# A minibinder against the loops and strands of a YdhG-like domain

A tryptophan set in a loop is the most distinctive residue of this site, which also takes in several other loops and stretches of strand. The target is a YdhG-like domain-containing protein from the Bacteroidota/Chlorobiota group, and its partner is a 63-residue minibinder.

Target sequence: MATTAKEPATTKQSQPELVDDFMDKLKHPLKDVAEALRKIILSTDKTVGEEIAWNAPCFFYTGKMKPFKPKEYRRYLVGFNLFKKDCIRLIFLRGADVKDKSGLLEGDYADGRRLMLFYSAAEVKEKKKDLQRIIKVLIKQMPG

Starting binder: EDEDDEFDESVLAKDVTEENYYAVRKVVKSGKAITLAEAFEYFAGKIPPNVIMTILMQLPPIQ

Every structure and binding effect described here is computed rather than measured, so however reasonable it looks, it remains a prediction. Each variant is made from the best design so far, the incumbent, and compared with it.

## The N-terminal loop and the start of helix 2

The first variant carries E6T, in the binder's acidic N-terminal loop. The starting design cannot be placed reliably on the target, so E6 has no contacts to describe. The ranking stays about where it was. The threonine only grazes target F83, and removing this charge seems to matter little. The starting design remains the incumbent.

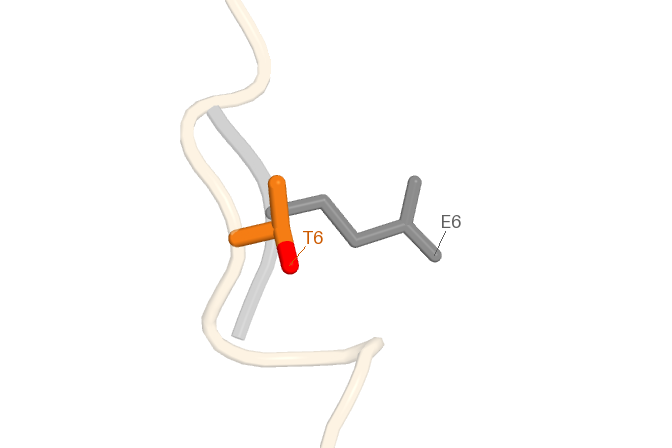
Close-up of E6T with the old side chain gray and the new one orange; target residues are blue in these views, but none is near enough to appear here. Dashes in these pictures mark polar contacts in a single prediction; the text follows the consensus of the predictions, so the two can differ.

I34K/L36I puts a lysine in the loop before binder helix 2 and swaps leucine for its β-branched isomer in the helix itself. Again, neither old residue has a dependable position against the target. Predicted affinity rises sharply, and this variant becomes the incumbent. Binder I36 makes a backbone hydrogen bond to target D111 and rests against target R113, while binder K34 just brushes target A110 and R113. The start of helix 2 plausibly gains a foothold on this target loop. I36 has the more substantial contacts, but the substitutions arrive together and the credit belongs to the pair.

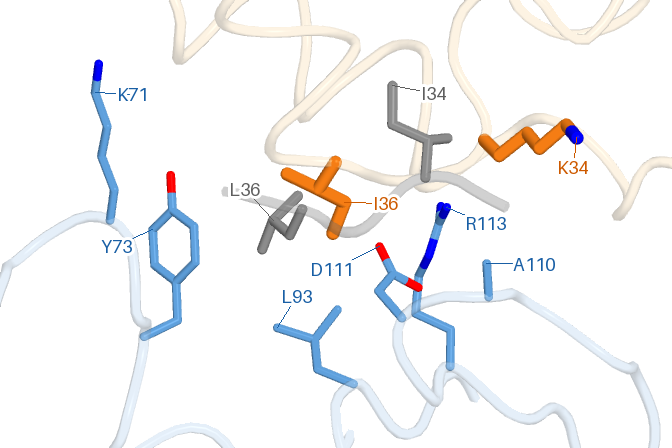
I34K/L36I, with target K71, Y73, L93, A110, D111 and R113.

## Aromatic residues on helices 2 and 1

Further along helix 2, F40E puts a carboxylate in place of a ring that lies against target K71 and Y73. The modelled interaction gets weaker, and F40 stays. The glutamate hydrogen-bonds to Y73, but the ring's packing is gone, and binder P49 also loses its contact with K71. In this pose, where the phenylalanine reaches the tyrosine as well as the lysine, a hydrogen bond seems a poor exchange for that packing.

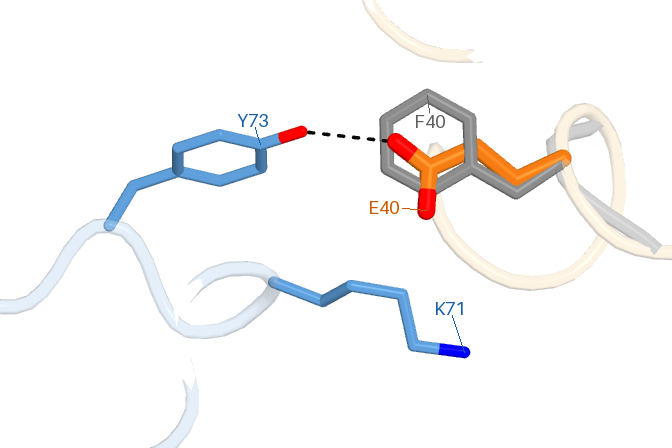
F40E beside target K71 and Y73.

Y21Q replaces a tyrosine in binder helix 1 that has only a glancing contact with target F83. The variant ranks far lower and is dropped. The binder no longer has a reliable placement on the target, which is more than the loss of so faint a contact can explain. Perhaps the tyrosine supports the binder's own fold, holding other residues where they can meet the target.

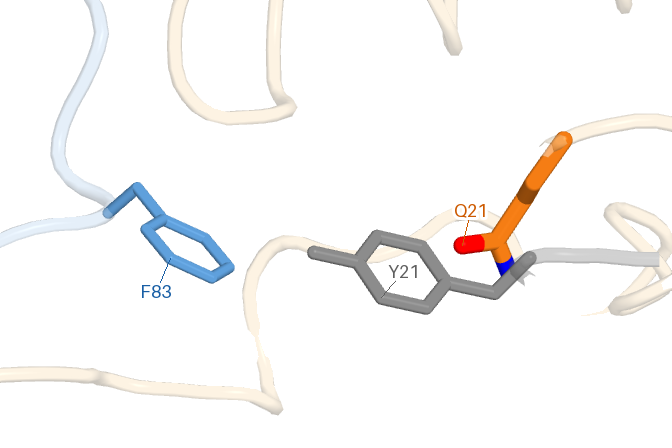
Y21Q, shown with target F83.

## The binder loops facing target N81, N55 and Y109

L59G removes the side chain from a loop residue just after binder helix 3, where the leucine makes marginal contact with target N81. The substitution is expected to help, and it is carried forward. G59 now makes a backbone hydrogen bond to N81, a strand residue, and neighbouring binder Q58 settles against target A56. At the other end of the binder, D5 takes over the salt bridge to target K84 from D4, which makes a backbone hydrogen bond to that lysine instead. Glycine takes up little room and can adopt backbone angles that other residues resist, and either property could let the main chain reach N81.

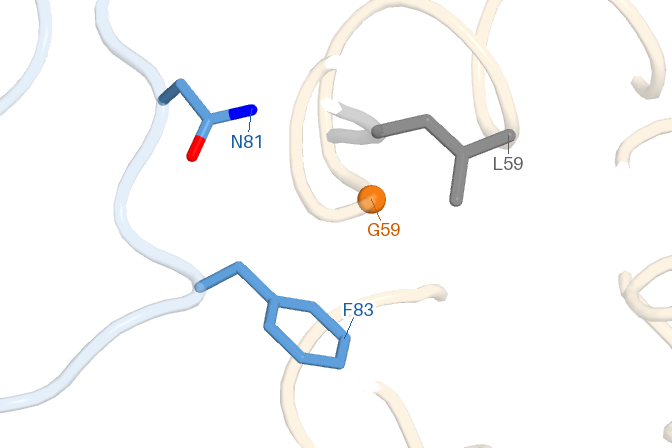
L59G, with target N81 and F83.

In the binder's N-terminal loop, A13G takes the methyl group from an alanine that sits against target N55. Predicted affinity rises, making this the new incumbent. G13 only skims N55, and the backbone hydrogen bond from binder D4 to target K84 disappears, so the contacts do not explain the gain. Extra backbone freedom may let the loop lie more comfortably, but that is conjecture.

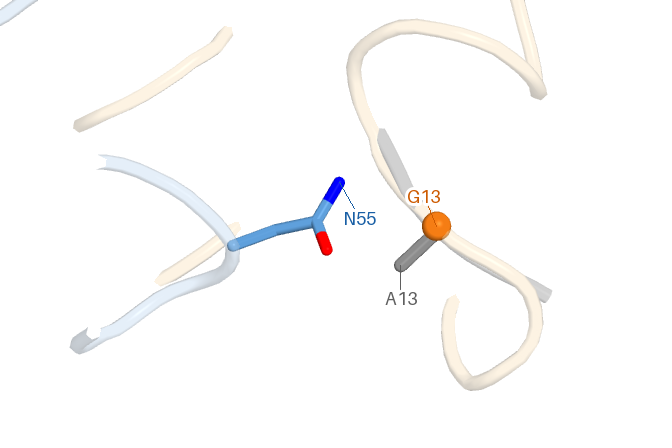
A13G next to target N55.

G59W/I62Y introduces large aromatic residues into the binder's C-terminal loop. Both old residues make backbone hydrogen bonds, G59 to target N81 and I62 to target Y109. The pair ranks lower and is not kept. Both bonds are lost: W59 merely grazes N81, and Y62 has only light contact with target E106, Y109 and L115.

The changes spread beyond that loop. Binder D8, M57 and Q58 lose their packing against target F83, Y76 and A56, respectively. In return, binder D5 meets target F83, binder M53 meets target L93, and Q58 hydrogen-bonds to the backbone of target W54. The new side chains probably displace the loop's main chain, although this variant cannot divide the cost between them.

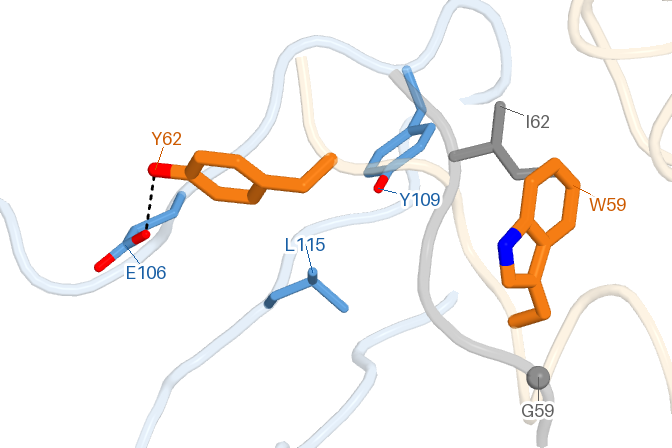
G59W/I62Y, with the old binder laid onto the new pose and target E106, Y109 and L115 drawn.

## Around target F83, K84 and K71

E6I places a hydrophobic side chain where the binder's glutamate just reaches target F83. Predicted affinity is essentially unchanged, and the incumbent stands. The isoleucine touches F83 as lightly as the glutamate did, while binder D4 regains its backbone hydrogen bond to target K84. As with threonine, the side chain appears too peripheral for its chemistry to count.

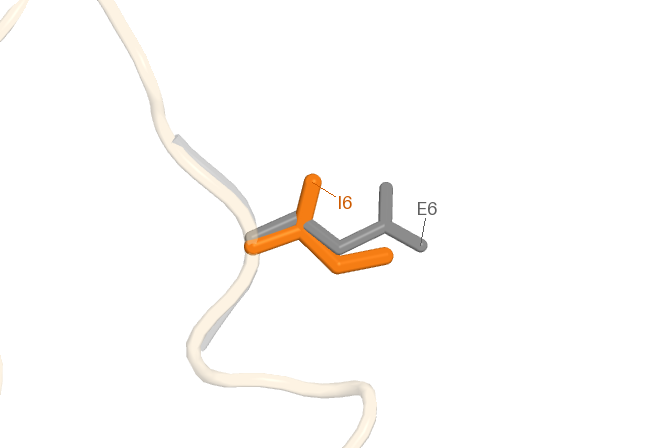
E6I, with no target residue close enough to be drawn.

F40V shrinks the helix 2 phenylalanine, which in the present incumbent leans on target K71 but no longer on Y73. The variant ranks about level and is not adopted. Valine finds no lasting contact with the target, and binder P49 comes away from K71 too. Packing against this lysine therefore seems to be worth little. The earlier cost of F40E may have had more to do with Y73, which the ring reached in that pose.

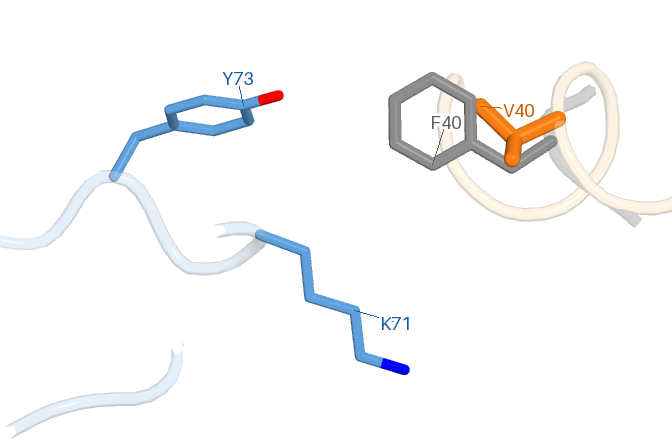
F40V, with target K71 and Y73.

P49N changes the helix 3 proline that also lies against target K71. The modelled interaction is about as strong as before, so the proline stays. The asparagine keeps only a faint contact with the lysine, and the backbone hydrogen bond from binder D4 to target K84 reappears. This agrees with F40V: a long, flexible lysine side chain may be too yielding a surface to reward packing.

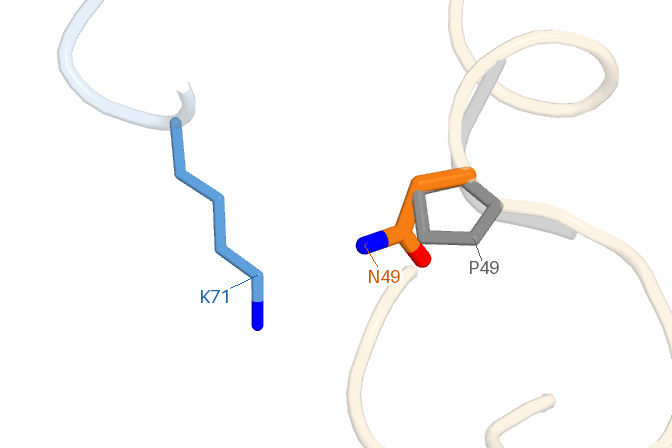
P49N beside target K71.

Near the binder's N terminus, D4I replaces an aspartate in slight contact with target F83 and K84. It is expected neither to help nor to hurt, and the incumbent is retained. The isoleucine brushes F83, and neighbouring binder D5 loses its salt bridge to K84. That bridge appears dispensable, as ion pairs often are when water competes for both partners.

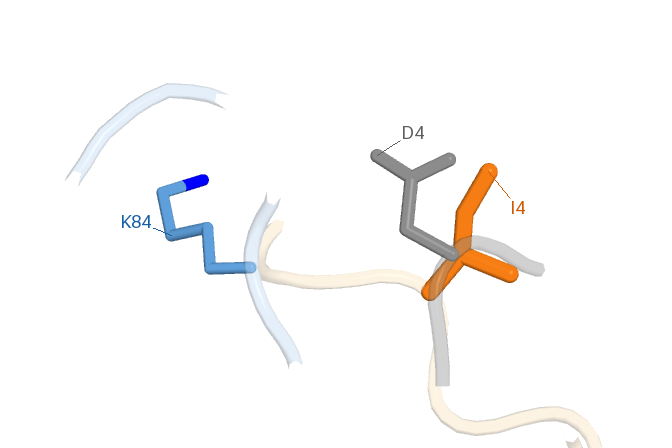
D4I, shown with target K84.

## Loop positions beside target N55, N81 and F83

V11W enlarges a binder loop residue that makes a backbone hydrogen bond to target N55 and nestles against target F83. Predicted affinity falls, and valine is kept. The tryptophan spreads across target L26, H28, L82 and F83, but the bond to N55 is gone. Accommodating the indole probably draws the backbone away from N55, and the broader packing does not seem to repay that loss.

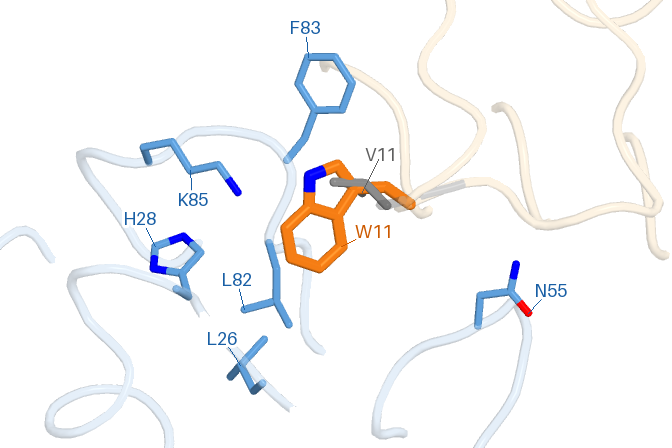
V11W among target L26, H28, N55, L82, F83 and K85.

G59E gives a charged side chain to the binder glycine whose backbone bonds to target N81. The modelled interaction gets much weaker, and the variant is set aside. The glutamate lies against target F83, with no backbone bond to N81. Binder E3 gains a salt bridge to target K84, and binder Q58 a hydrogen bond to the backbone of target W54. Meanwhile binder D8, M57 and Q58 lose their packing against target F83, Y76 and A56, just as in G59W/I62Y.

Leucine, tryptophan and glutamate differ widely in chemistry, yet all lack the bond that glycine makes here. The likely requirement is geometric, and the charge of glutamate may add a penalty of its own.

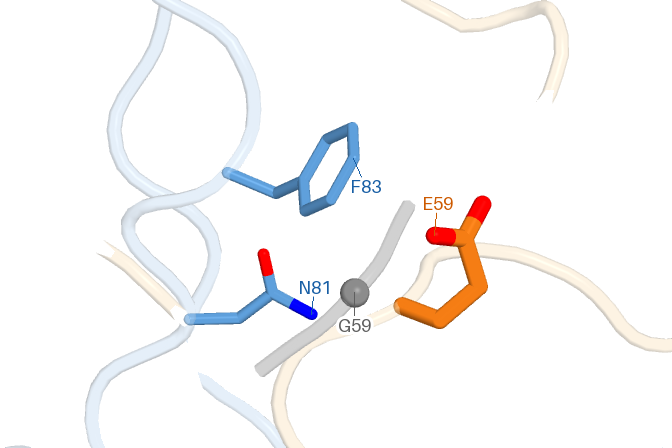
G59E, with target N81 and F83.

## The C terminus and the helices facing target W54 and K71

Q63V alters the binder's C-terminal residue, which lightly touches target D108 and Y109. The ranking hardly moves, and glutamine stays. Valine makes no persistent contact with the target, suggesting that the useful part of this loop ends at binder I62.

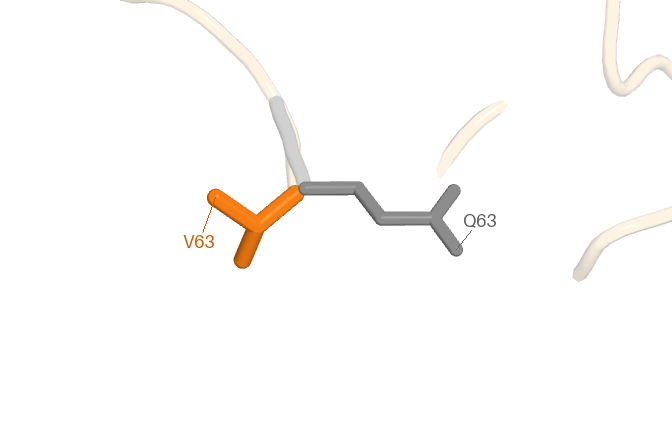
Q63V, with no target residue near enough to be shown.

In binder helix 3, N50W replaces an asparagine at the fringe of target W54, the site's loop tryptophan. Predicted affinity holds steady, leaving the incumbent in place. Despite its size, the new tryptophan still only grazes W54; elsewhere, binder Q63 picks up packing against target G107. Position 50 presumably lacks the distance or orientation needed to stack the rings.

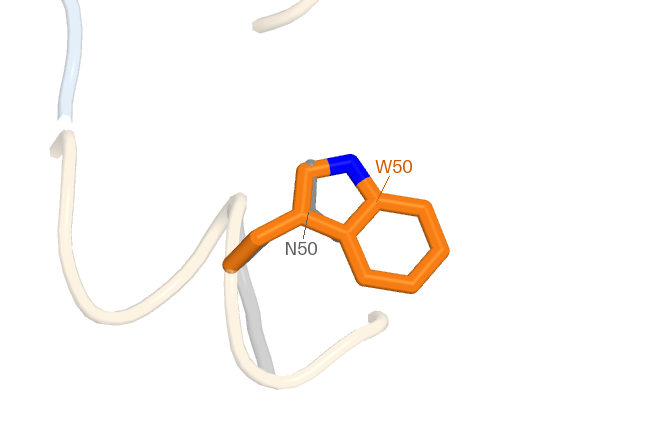
N50W, with no target residue within drawing range.

F40E/T54S combines substitutions in helices 2 and 3, where binder F40 rests on target K71 and binder T54 on target W54. The pair ranks about the same as the incumbent and is not carried forward. E40 has no stable target contact, and S54 only skims the tryptophan. Binder S10 gains a backbone hydrogen bond to target N55, while binder Q58 loses its packing against target A56.

F40E alone ranked lower in an earlier background. It may be tolerated here because the phenylalanine no longer has packing against target Y73 to lose, though compensation by T54S cannot be excluded.

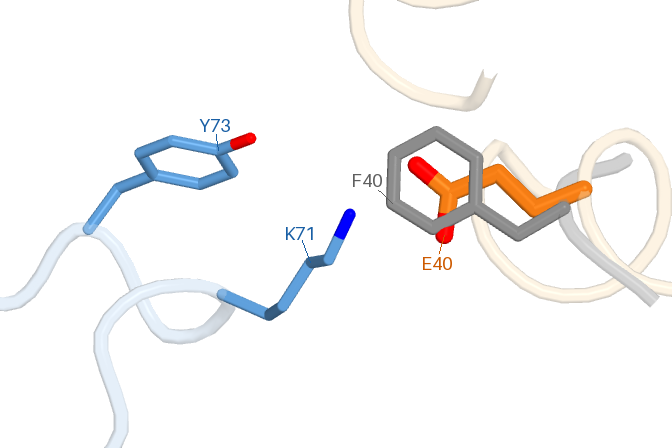
The F40E substitution, with target K71 and Y73.

## The whole interface

The best design overall is the incumbent established by A13G, which also carries I34K, L36I and L59G. It ranks far higher than the start, and its interface is predicted with confidence.

Final binder: EDEDDEFDESVLGKDVTEENYYAVRKVVKSGKAKTIAEAFEYFAGKIPPNVIMTILMQGPPIQ

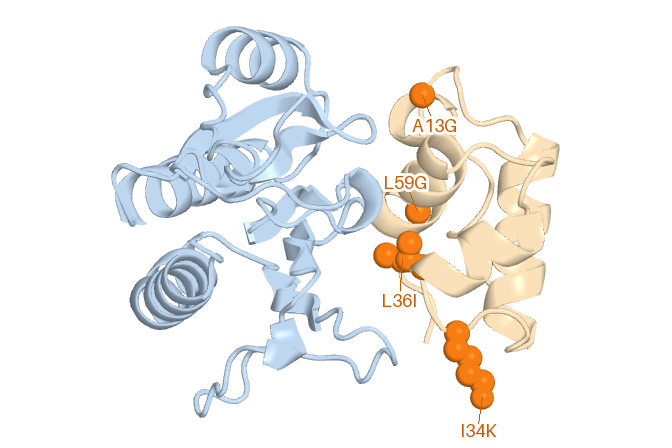
The final complex, with the target pale blue, the binder pale orange and the side chains that differ from the start as orange spheres.

The predictions favor a binder that brings its backbone close enough to hydrogen-bond with this target. Binder V11 bonds in this way to target N55, I36 to target D111, M57 and G59 to target N81, and I62 to target Y109. The preferred side chains seem to be those that leave such bonds intact: glycine at binder position 59 and a compact valine at 11. Glycine at 13, the K34/I36 pair and tyrosine at 21 are favored too, although direct contacts explain neither G13 nor Y21.

Packing surrounds these bonds. Binder M53 meets target W54 and Y73, and binder M57 meets target W54, Y76, I91 and L93. Binder Q58 lies on target A56 and bonds to the backbone of target F80. Binder D8, V11 and P60 gather around target F83, while binder P61 rests on target R89 and L115. The methionines and prolines look suited to these largely nonpolar contacts, but no variant tests them.

Binder positions 4, 6, 49, 50 and 63 accept the substitutions tried without predicted gain, and tolerance at 40 depends on the background. The predictions argue against replacing Y21 with glutamine, giving position 59 a side chain, and adding bulk to a binder loop at the expense of its backbone hydrogen bonds to the target.